Researcher: The target is the Pseudomonas tellurium resistance protein TerB: MVSETSELLVTLDKLILSLKCTGKTGPAEFFAKKSIELQAGGTADAALQGLSTCIAIAQYGDFTFSEERLLEAVVEAAIRGRN

The starting antibody Fv is: VH: QVQLVQSGAEVKKPGSSVKVSCKASGGSFRNHAYSWVRQAPGQGLEWMGGIFPLFGTANYAQKFQGRVTITADESTSTAYMELSSLRSEDTAVYYCARNNLALNALDFWGQGTLVTVSS VL: DIVMTQSPDSLAVSLGERATINCKSSQSFLLGIRPDRRLAWYQQKPGQPPKLLIYWTSTRASGVPDRFSGSGSGTDFTLTISSLQAEDVAVYYCQQPLGSTATFGQGTKVEIK

Predicted starting complex, target first:
């Protein structure tokens, strides 16, 4: 079974790829940094917290509909991962 | 203590531009968005747009698209709003406010900047 | 575009009595995590900038007295002042900062009767 963290990282990678492909460099860098931090022992909890509360950033990212769905999935997985 | 301090009042002629500054202190600048809200005399609040410095991108209300430019300078922790092609109906108090994106709410407000547009 | 409509436009209430302000959105916030929890309320006293009272529909901001409460879901939201005090004389605004737009209601002026 895929763990909560593995599901989060897979979904996050899908979001990052789409943001890069649609030319959204700032957002792509933000989520790429979170992906790295999730995989590091000293920063994972802070990255989970940041991802669990970031839903409003969509209004500044010019996200496509599919990117908004991926962001929602990332946030939901991050919330579950904190519990 | 989070504090937003805006530039002083301005008197402008129709057709000109105004640029208002908003200096943030007491918190992380790049981790919050900064919104601009105006209030004409005796009128309600009108959201103009905002910027998220971490993304380097701004979002604008449709009414102001094409006339407003919102920017941020991380080195000085300052947001800016520039409104062009000024008209008398642009006479208003212009507020900056911090959008706490975790709350999705404007949790701290600047003191306001009166911009008067008169011939 | 989402339109936020407040009612009433003006409200006169005796000291110690309940004041109720309604806010209705033209569309439901159906997408996103907890879309019904995105409404905010602001208080603006004469000559002052607005101040955040309530976020996420019902959560009081820091330092806001217990007499202020928010409720609602879907398109219908309410701000209640359970026992009006003299310092509560202000204009109150609801806001829905959803998606790529943010709008305020037109405001409700609360006065002492």

Where do they meet?

Modeller: At a mostly helical site. HC and LC mark the antibody's heavy and light chains, each numbered sequentially. HC Ala33, Phe52, Phe55 and Asn59 surround target Tyr60, HC Leu54 meets target Phe30, and HC Leu101 rests on target Ile57. LC Ile33 lies against target Glu72, Val75 and Glu76. All structures and outcomes here come from computation, not measurement.

Researcher: Where does the LC A102S mutant stand relative to the starting design?

Modeller: Ahead in predicted binding, so it becomes the best design so far. This CDR-L3 residue gains a hydroxyl, but neither alanine nor serine keeps steady contact with the target, so the contacts don't explain the gain.

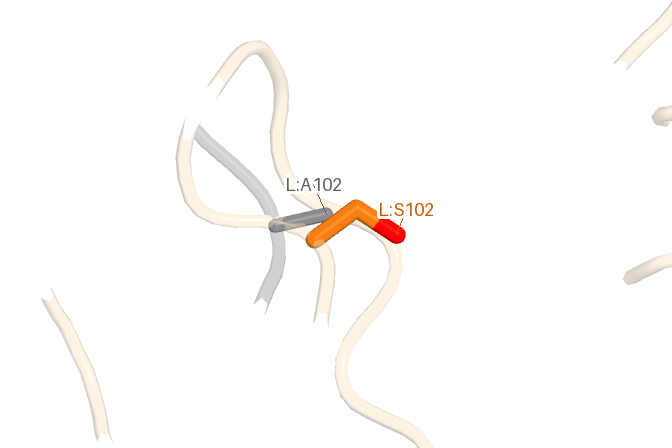
LC A102S, with the old side chain gray and the new one orange; target residues, blue in close-ups, are too distant to appear. Each close-up shows one of several predicted models, with close polar atoms joined by dashes; some don't hold up in repeat predictions, and the text doesn't count them.

Researcher: What is the expected outcome of HC R30Q?

Modeller: Probably diminished binding, so arginine stays. The mutation removes a positive charge from CDR-H1, but neither residue engages the target consistently, and the cause is unclear.

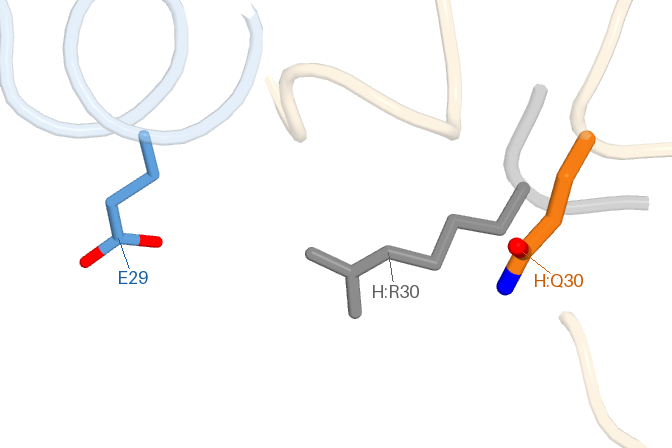
HC R30Q, shown with target Glu29.

Researcher: How would you categorise HC F55D with LC G32M?

Modeller: Strongly affinity-reducing in the prediction, and both are dropped. HC Phe55 in CDR-H2 nestles among target Gly26, Pro27, Phe30, Ile57, Tyr60 and Gly61, while LC Gly32 in CDR-L1 has no lasting contact. The mutant cannot be placed reliably on the target. A carboxylate in that nonpolar patch is the likelier cause, though the pair doesn't isolate it.

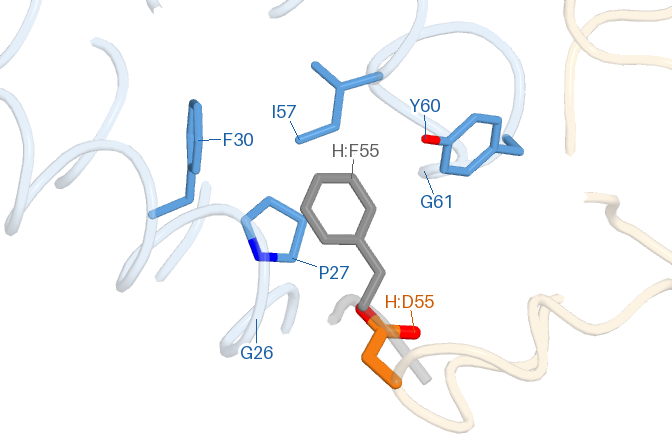
HC F55D among target Gly26, Pro27, Phe30, Ile57, Tyr60 and Gly61.

Researcher: Where does HC F52I with HC L101W stand against the best design so far?

Modeller: Far behind in predicted binding, so neither is kept. HC Phe52 in CDR-H2 and HC Leu101 in CDR-H3 both touch target Ile57 and Tyr60, and the leucine also reaches target Ala56. No dependable arrangement emerges afterwards. Losing one ring, crowding in a larger one nearby, or both could spoil the fit.

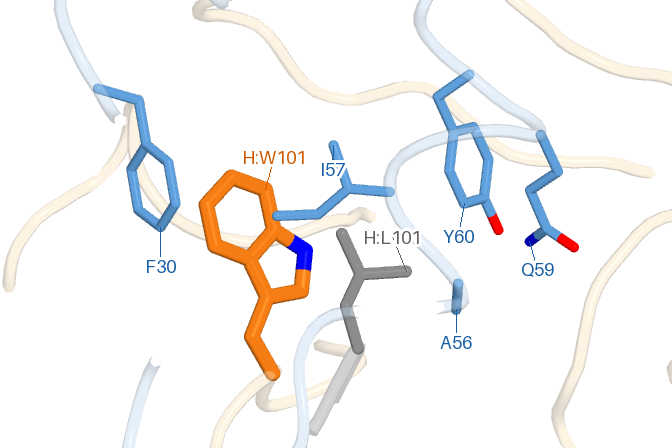
HC L101W with target Phe30, Ala56, Ile57, Gln59 and Tyr60.

Researcher: What should we expect from HC L54P?

Modeller: Improved binding is predicted, and it carries forward. Proline keeps leucine's contact with target Phe30. HC Phe52 now reaches that ring too, and HC Phe55 trades target Gly26 for Phe63. Proline may shape CDR-H2 for better aromatic packing, outweighing the apparent costs: HC Thr57 and Asn59 let go of target Tyr60, and HC Arg30 approaches the similarly charged target Lys33.

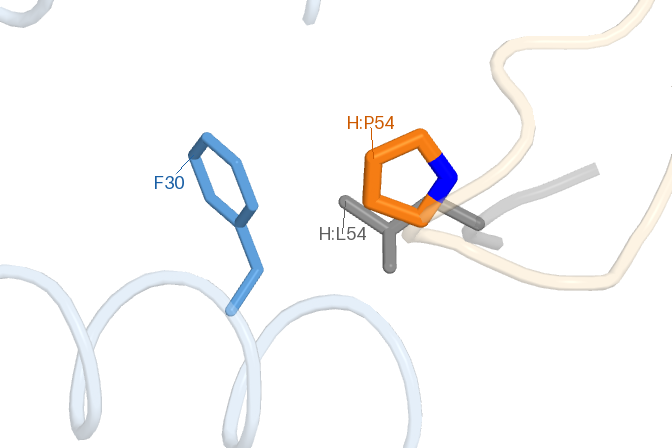
HC L54P beside target Phe30.

Researcher: Does HC F55D alone enhance affinity, reduce it or leave it unchanged?

Modeller: It sharply reduces predicted affinity, so phenylalanine stays. The ring sits against target Pro27, Phe30, Ile57, Tyr60, Gly61 and Phe63, whereas aspartate yields no credible bound structure. This mutation is damaging by itself, probably because it removes hydrophobic packing and offers a charge that is costly to bury.

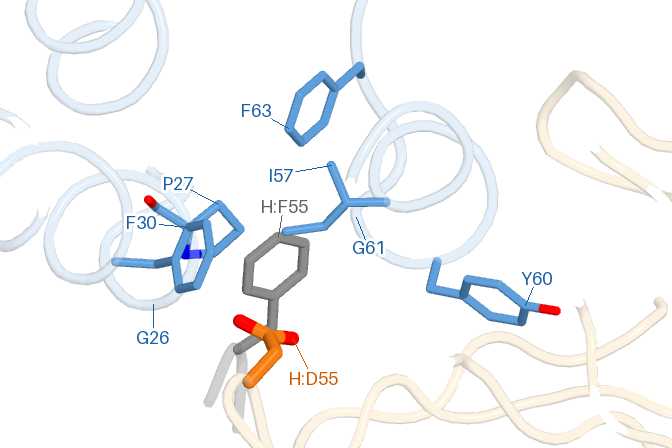
HC F55D with target residues including Pro27, Phe30, Ile57, Tyr60 and Phe63.

Researcher: How does LC L31D with LC G32S compare with the best design so far?

Modeller: It comes out ahead in modelled binding, and both are kept. Neither CDR-L1 position holds the target before or after. Elsewhere, LC Gly99 gains a backbone hydrogen bond to target Gln59, while LC Arg34 nears the positive target Arg69. The more polar loop may settle differently, but neither mutation can take individual credit.

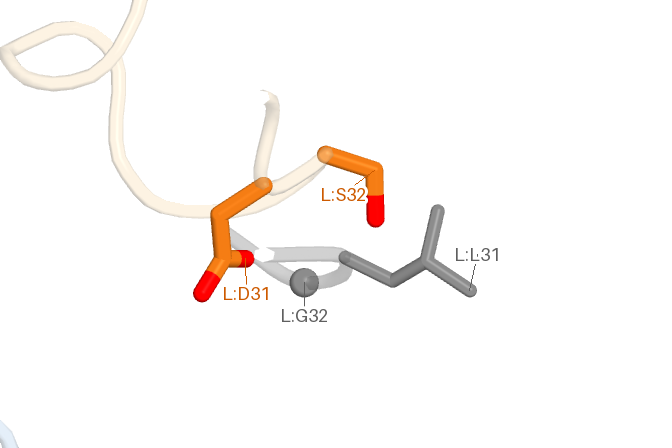
LC L31D and G32S, with no target residue near enough to draw.

Researcher: What is the expected outcome of HC A102K?

Modeller: Probably weaker binding, so this mutant is set aside. In CDR-H3, alanine only grazes target Thr53, while lysine packs against it. The antibody shifts, however: LC Ile33 gains target Glu76, but LC Arg34 leaves target Ile55 and LC Asp36 leaves target Ala56. Those losses may outweigh the gains.

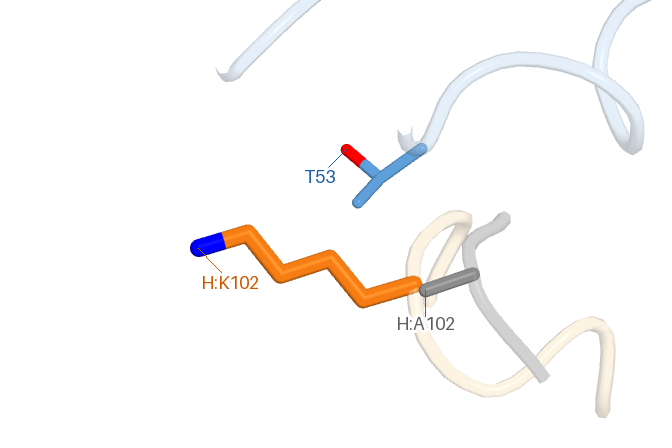
HC A102K beside target Thr53.

Researcher: How would you classify HC R30Q with LC R34I?

Modeller: As affinity-reducing by prediction, and neither is kept. HC Gln30 avoids the like-charge approach to target Lys33. In CDR-L1, LC Ile34 retains target Ile55 but loses arginine's salt bridge to target Glu72. The hydrogen bond from HC Asn104 to target Gln59 also goes. The lost bridge may matter, though HC R30Q is itself unfavorable in the earlier mutant.

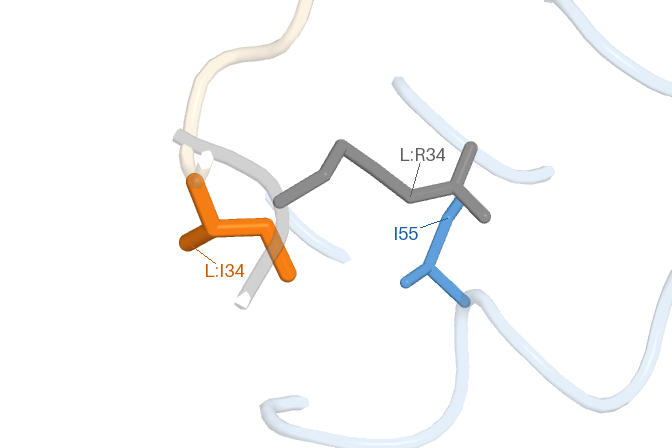
LC R34I with target Ile55, the old binder overlaid on the new pose.

Researcher: Where does LC D36I stand?

Modeller: Behind the best design so far in predicted binding. This CDR-L1 aspartate rests against target Ala56, whereas isoleucine finds no stable partner. LC Ile33 gains target Arg69, but LC Arg34 loses target Ile55. The aspartate, which stays, may help position the loop.

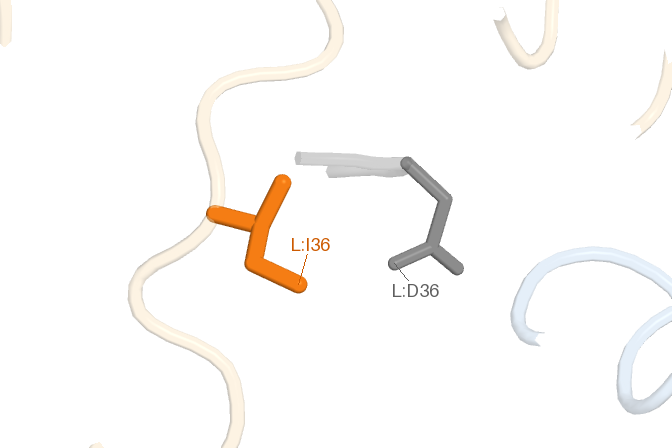
LC D36I, with the old binder overlaid on the new pose and no target residue in range.

Researcher: What is LC R34L expected to do?

Modeller: Probably weaken binding, according to the prediction, so arginine remains. Leucine only brushes target Ile55, Glu72 and Val75, replacing firmer packing and the salt bridge to target Glu72. The antibody moves, gaining some HC contacts and losing others. Both nonpolar replacements lose the bridge, suggesting that this acidic stretch prefers a positive partner.

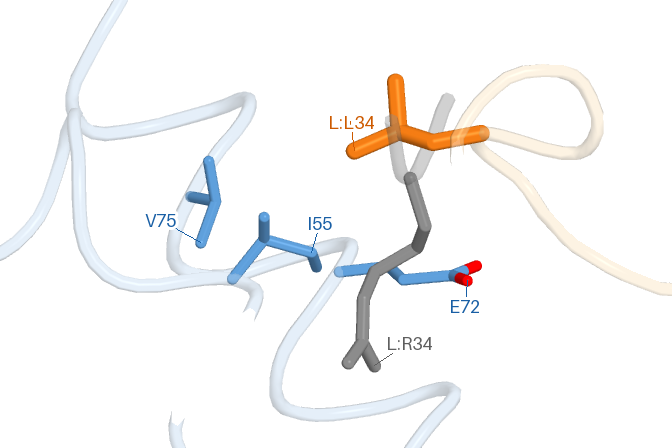
LC R34L with target Ile55, Glu72 and Val75, the old binder superimposed on the new pose.

Researcher: Which category does LC G99L fall into?

Modeller: Affinity-reducing, as modelled, and it is dropped. This CDR-L3 glycine makes a backbone hydrogen bond to target Gln59, which leucine scarcely reaches. The pose changes, and although LC Ile33 gains packing, LC Arg34 loses its bridge to target Glu72. Glycine may permit a close approach that a branched side chain obstructs.

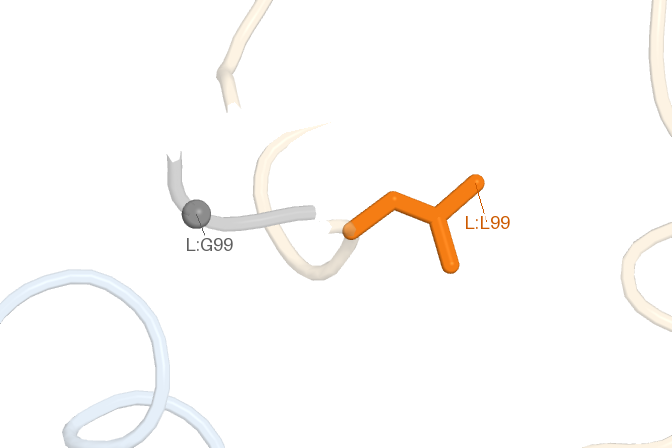
LC G99L, with the old binder superimposed on the new pose and no target residue close enough to show.

Researcher: Where does HC F52L with HC A102R stand against the best design so far?

Modeller: Far behind in computed binding, so both are discarded. HC Leu52 keeps target Ile57 and Tyr60 but loses the ring's contact with target Phe30. HC Arg102 presses against target Thr53, which alanine hardly meets. Lost aromatic packing is a plausible cause, but the bulky, charged arginine could contribute.

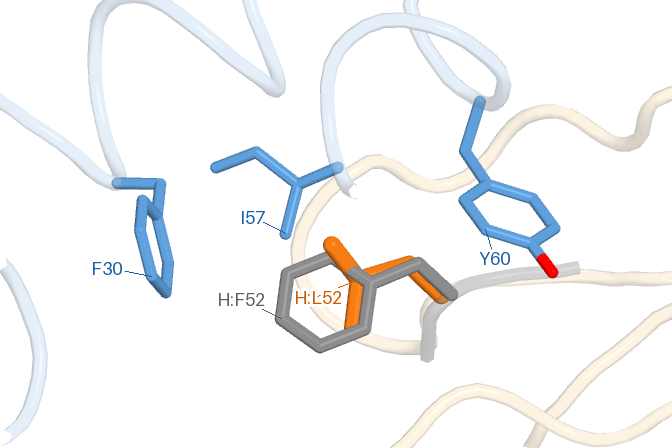
HC F52L with target Phe30, Ile57 and Tyr60.

Researcher: What is the expected outcome of HC F52H?

Modeller: Diminished binding is predicted, so phenylalanine stays. Histidine also keeps target Ile57 and Tyr60 while losing Phe30. The antibody repositions and picks up contacts with target Tyr60 and Asp62, but HC Phe55 loses target Phe63. A smaller, more polar ring seems less able to span this hydrophobic surface.

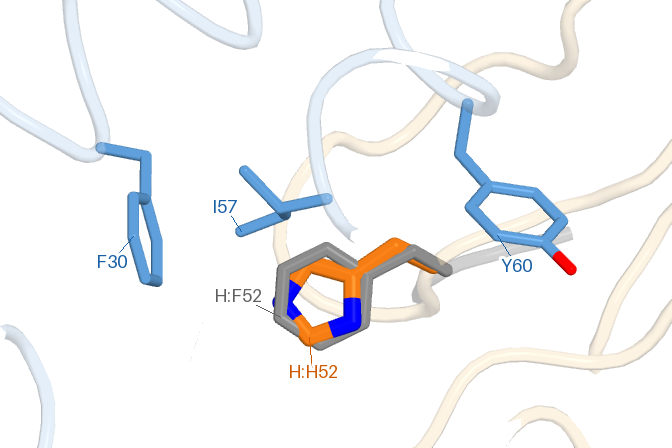
HC F52H with target Phe30, Ile57 and Tyr60.

Researcher: How would you categorise HC F55L with LC P97V?

Modeller: It is predicted to be strongly affinity-reducing, and neither carries forward. Beforehand, HC Phe55 covers the nonpolar patch and LC Pro97 in CDR-L3 lightly touches target Gln59. Afterwards, the placement is too uncertain to assign contacts. Leucine may be too small for the patch, or losing proline may loosen CDR-L3.

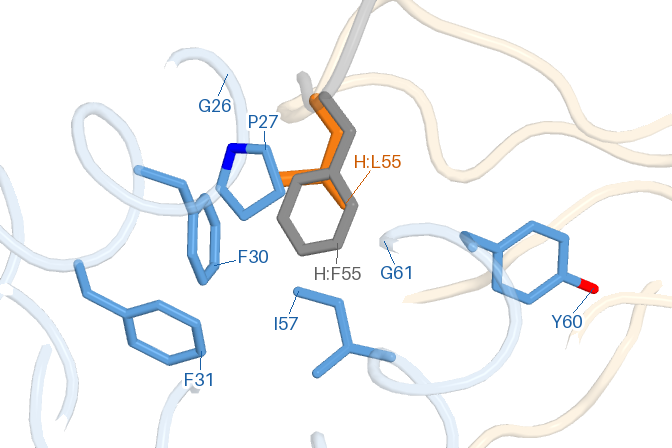
HC F55L with target residues including Pro27, Phe30, Phe31, Ile57 and Tyr60.

Researcher: How does HC A102K with HC D107E compare with the best design so far?

Modeller: It is ahead in predicted binding, and both are kept. Where alanine skims target Thr53, HC Lys102 packs against it and adds a hydrogen bond between backbones. The antibody shifts: HC Ser35 hydrogen-bonds to target Tyr60, HC Asn99 meets that ring, and HC Asn59 reaches target Asp62, though LC Arg34 leaves target Ile55.

Neither acid at HC position 107 contacts the target steadily. Yet lysine alone does worse in the same background, so the longer glutamate may act indirectly, by reshaping CDR-H3. Its effect without lysine is unknown.

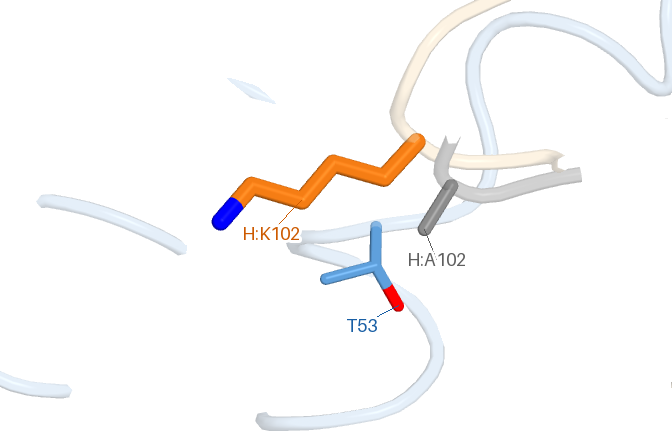
HC A102K, shown with target Thr53.

Researcher: What should we expect from HC L101F?

Modeller: Weaker binding is expected, so leucine stays. Phenylalanine still lies against target Ala56 and Ile57, but the backbone hydrogen bond to target Ala56 disappears, as does that between HC Lys102 and target Thr53. The extra bulk may push the CDR-H3 backbone away, which would also fit the tryptophan-containing mutant.

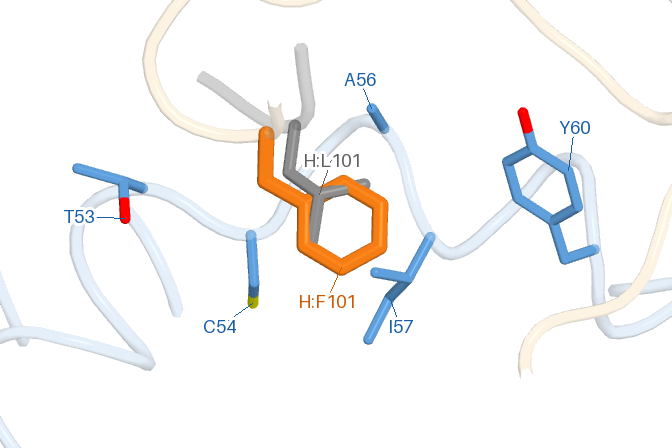
HC L101F with target Thr53, Cys54, Ala56, Ile57 and Tyr60.

Researcher: Is HC Y34H affinity-enhancing, affinity-reducing or affinity-neutral?

Modeller: About neutral in the prediction, and tyrosine is retained. Either ring at this CDR-H1 position has only marginal contact with target Tyr60, which may be why the exchange matters little.

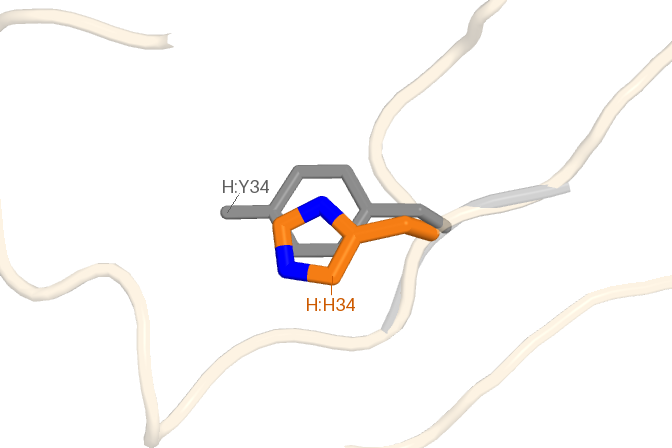
HC Y34H, with no target residue near enough to appear.

Researcher: Which design is best overall?

Modeller: The one carrying HC L54P, A102K and D107E with LC L31D, G32S and A102S. Its predicted binding is far better than the starting design's, and its interface is modelled with confidence.

Its sequence is: VH: QVQLVQSGAEVKKPGSSVKVSCKASGGSFRNHAYSWVRQAPGQGLEWMGGIFPPFGTANYAQKFQGRVTITADESTSTAYMELSSLRSEDTAVYYCARNNLKLNALEFWGQGTLVTVSS VL: DIVMTQSPDSLAVSLGERATINCKSSQSFLDSIRPDRRLAWYQQKPGQPPKLLIYWTSTRASGVPDRFSGSGSGTDFTLTISSLQAEDVAVYYCQQPLGSTSTFGQGTKVEIK

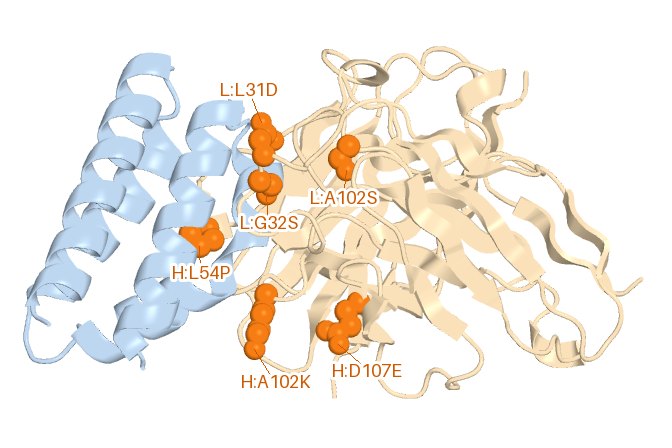
The whole final complex, with the target pale blue, the binder pale orange and side chains that differ from the start as orange spheres.

Researcher: What does this target want from a binder?

Modeller: The predictions favor phenylalanines at HC 52 and 55 against target Phe30, Ile57 and Tyr60, with HC Pro54 between them. The small polar HC Ser35 and Asn99 add hydrogen bonds to target Tyr60. In CDR-H3, they favor HC Leu101 and Lys102, whose backbones bond to target Ala56 and Thr53, though the lysine is favored only alongside HC Glu107.

The target's acidic stretch suits positive and polar partners. In the final model, LC Arg34 forms its salt bridge with target Glu76, LC Arg38 pairs with target Glu68 and Glu72, and LC Ser32 hydrogen-bonds to target Glu72.

The predictions argue against aspartate at HC 55, smaller residues at HC 52, larger ones at HC 101, and aliphatic replacements for LC Arg34, Asp36 or Gly99. They also favor judging a mutation across the whole interface, since a new local contact can come with losses elsewhere.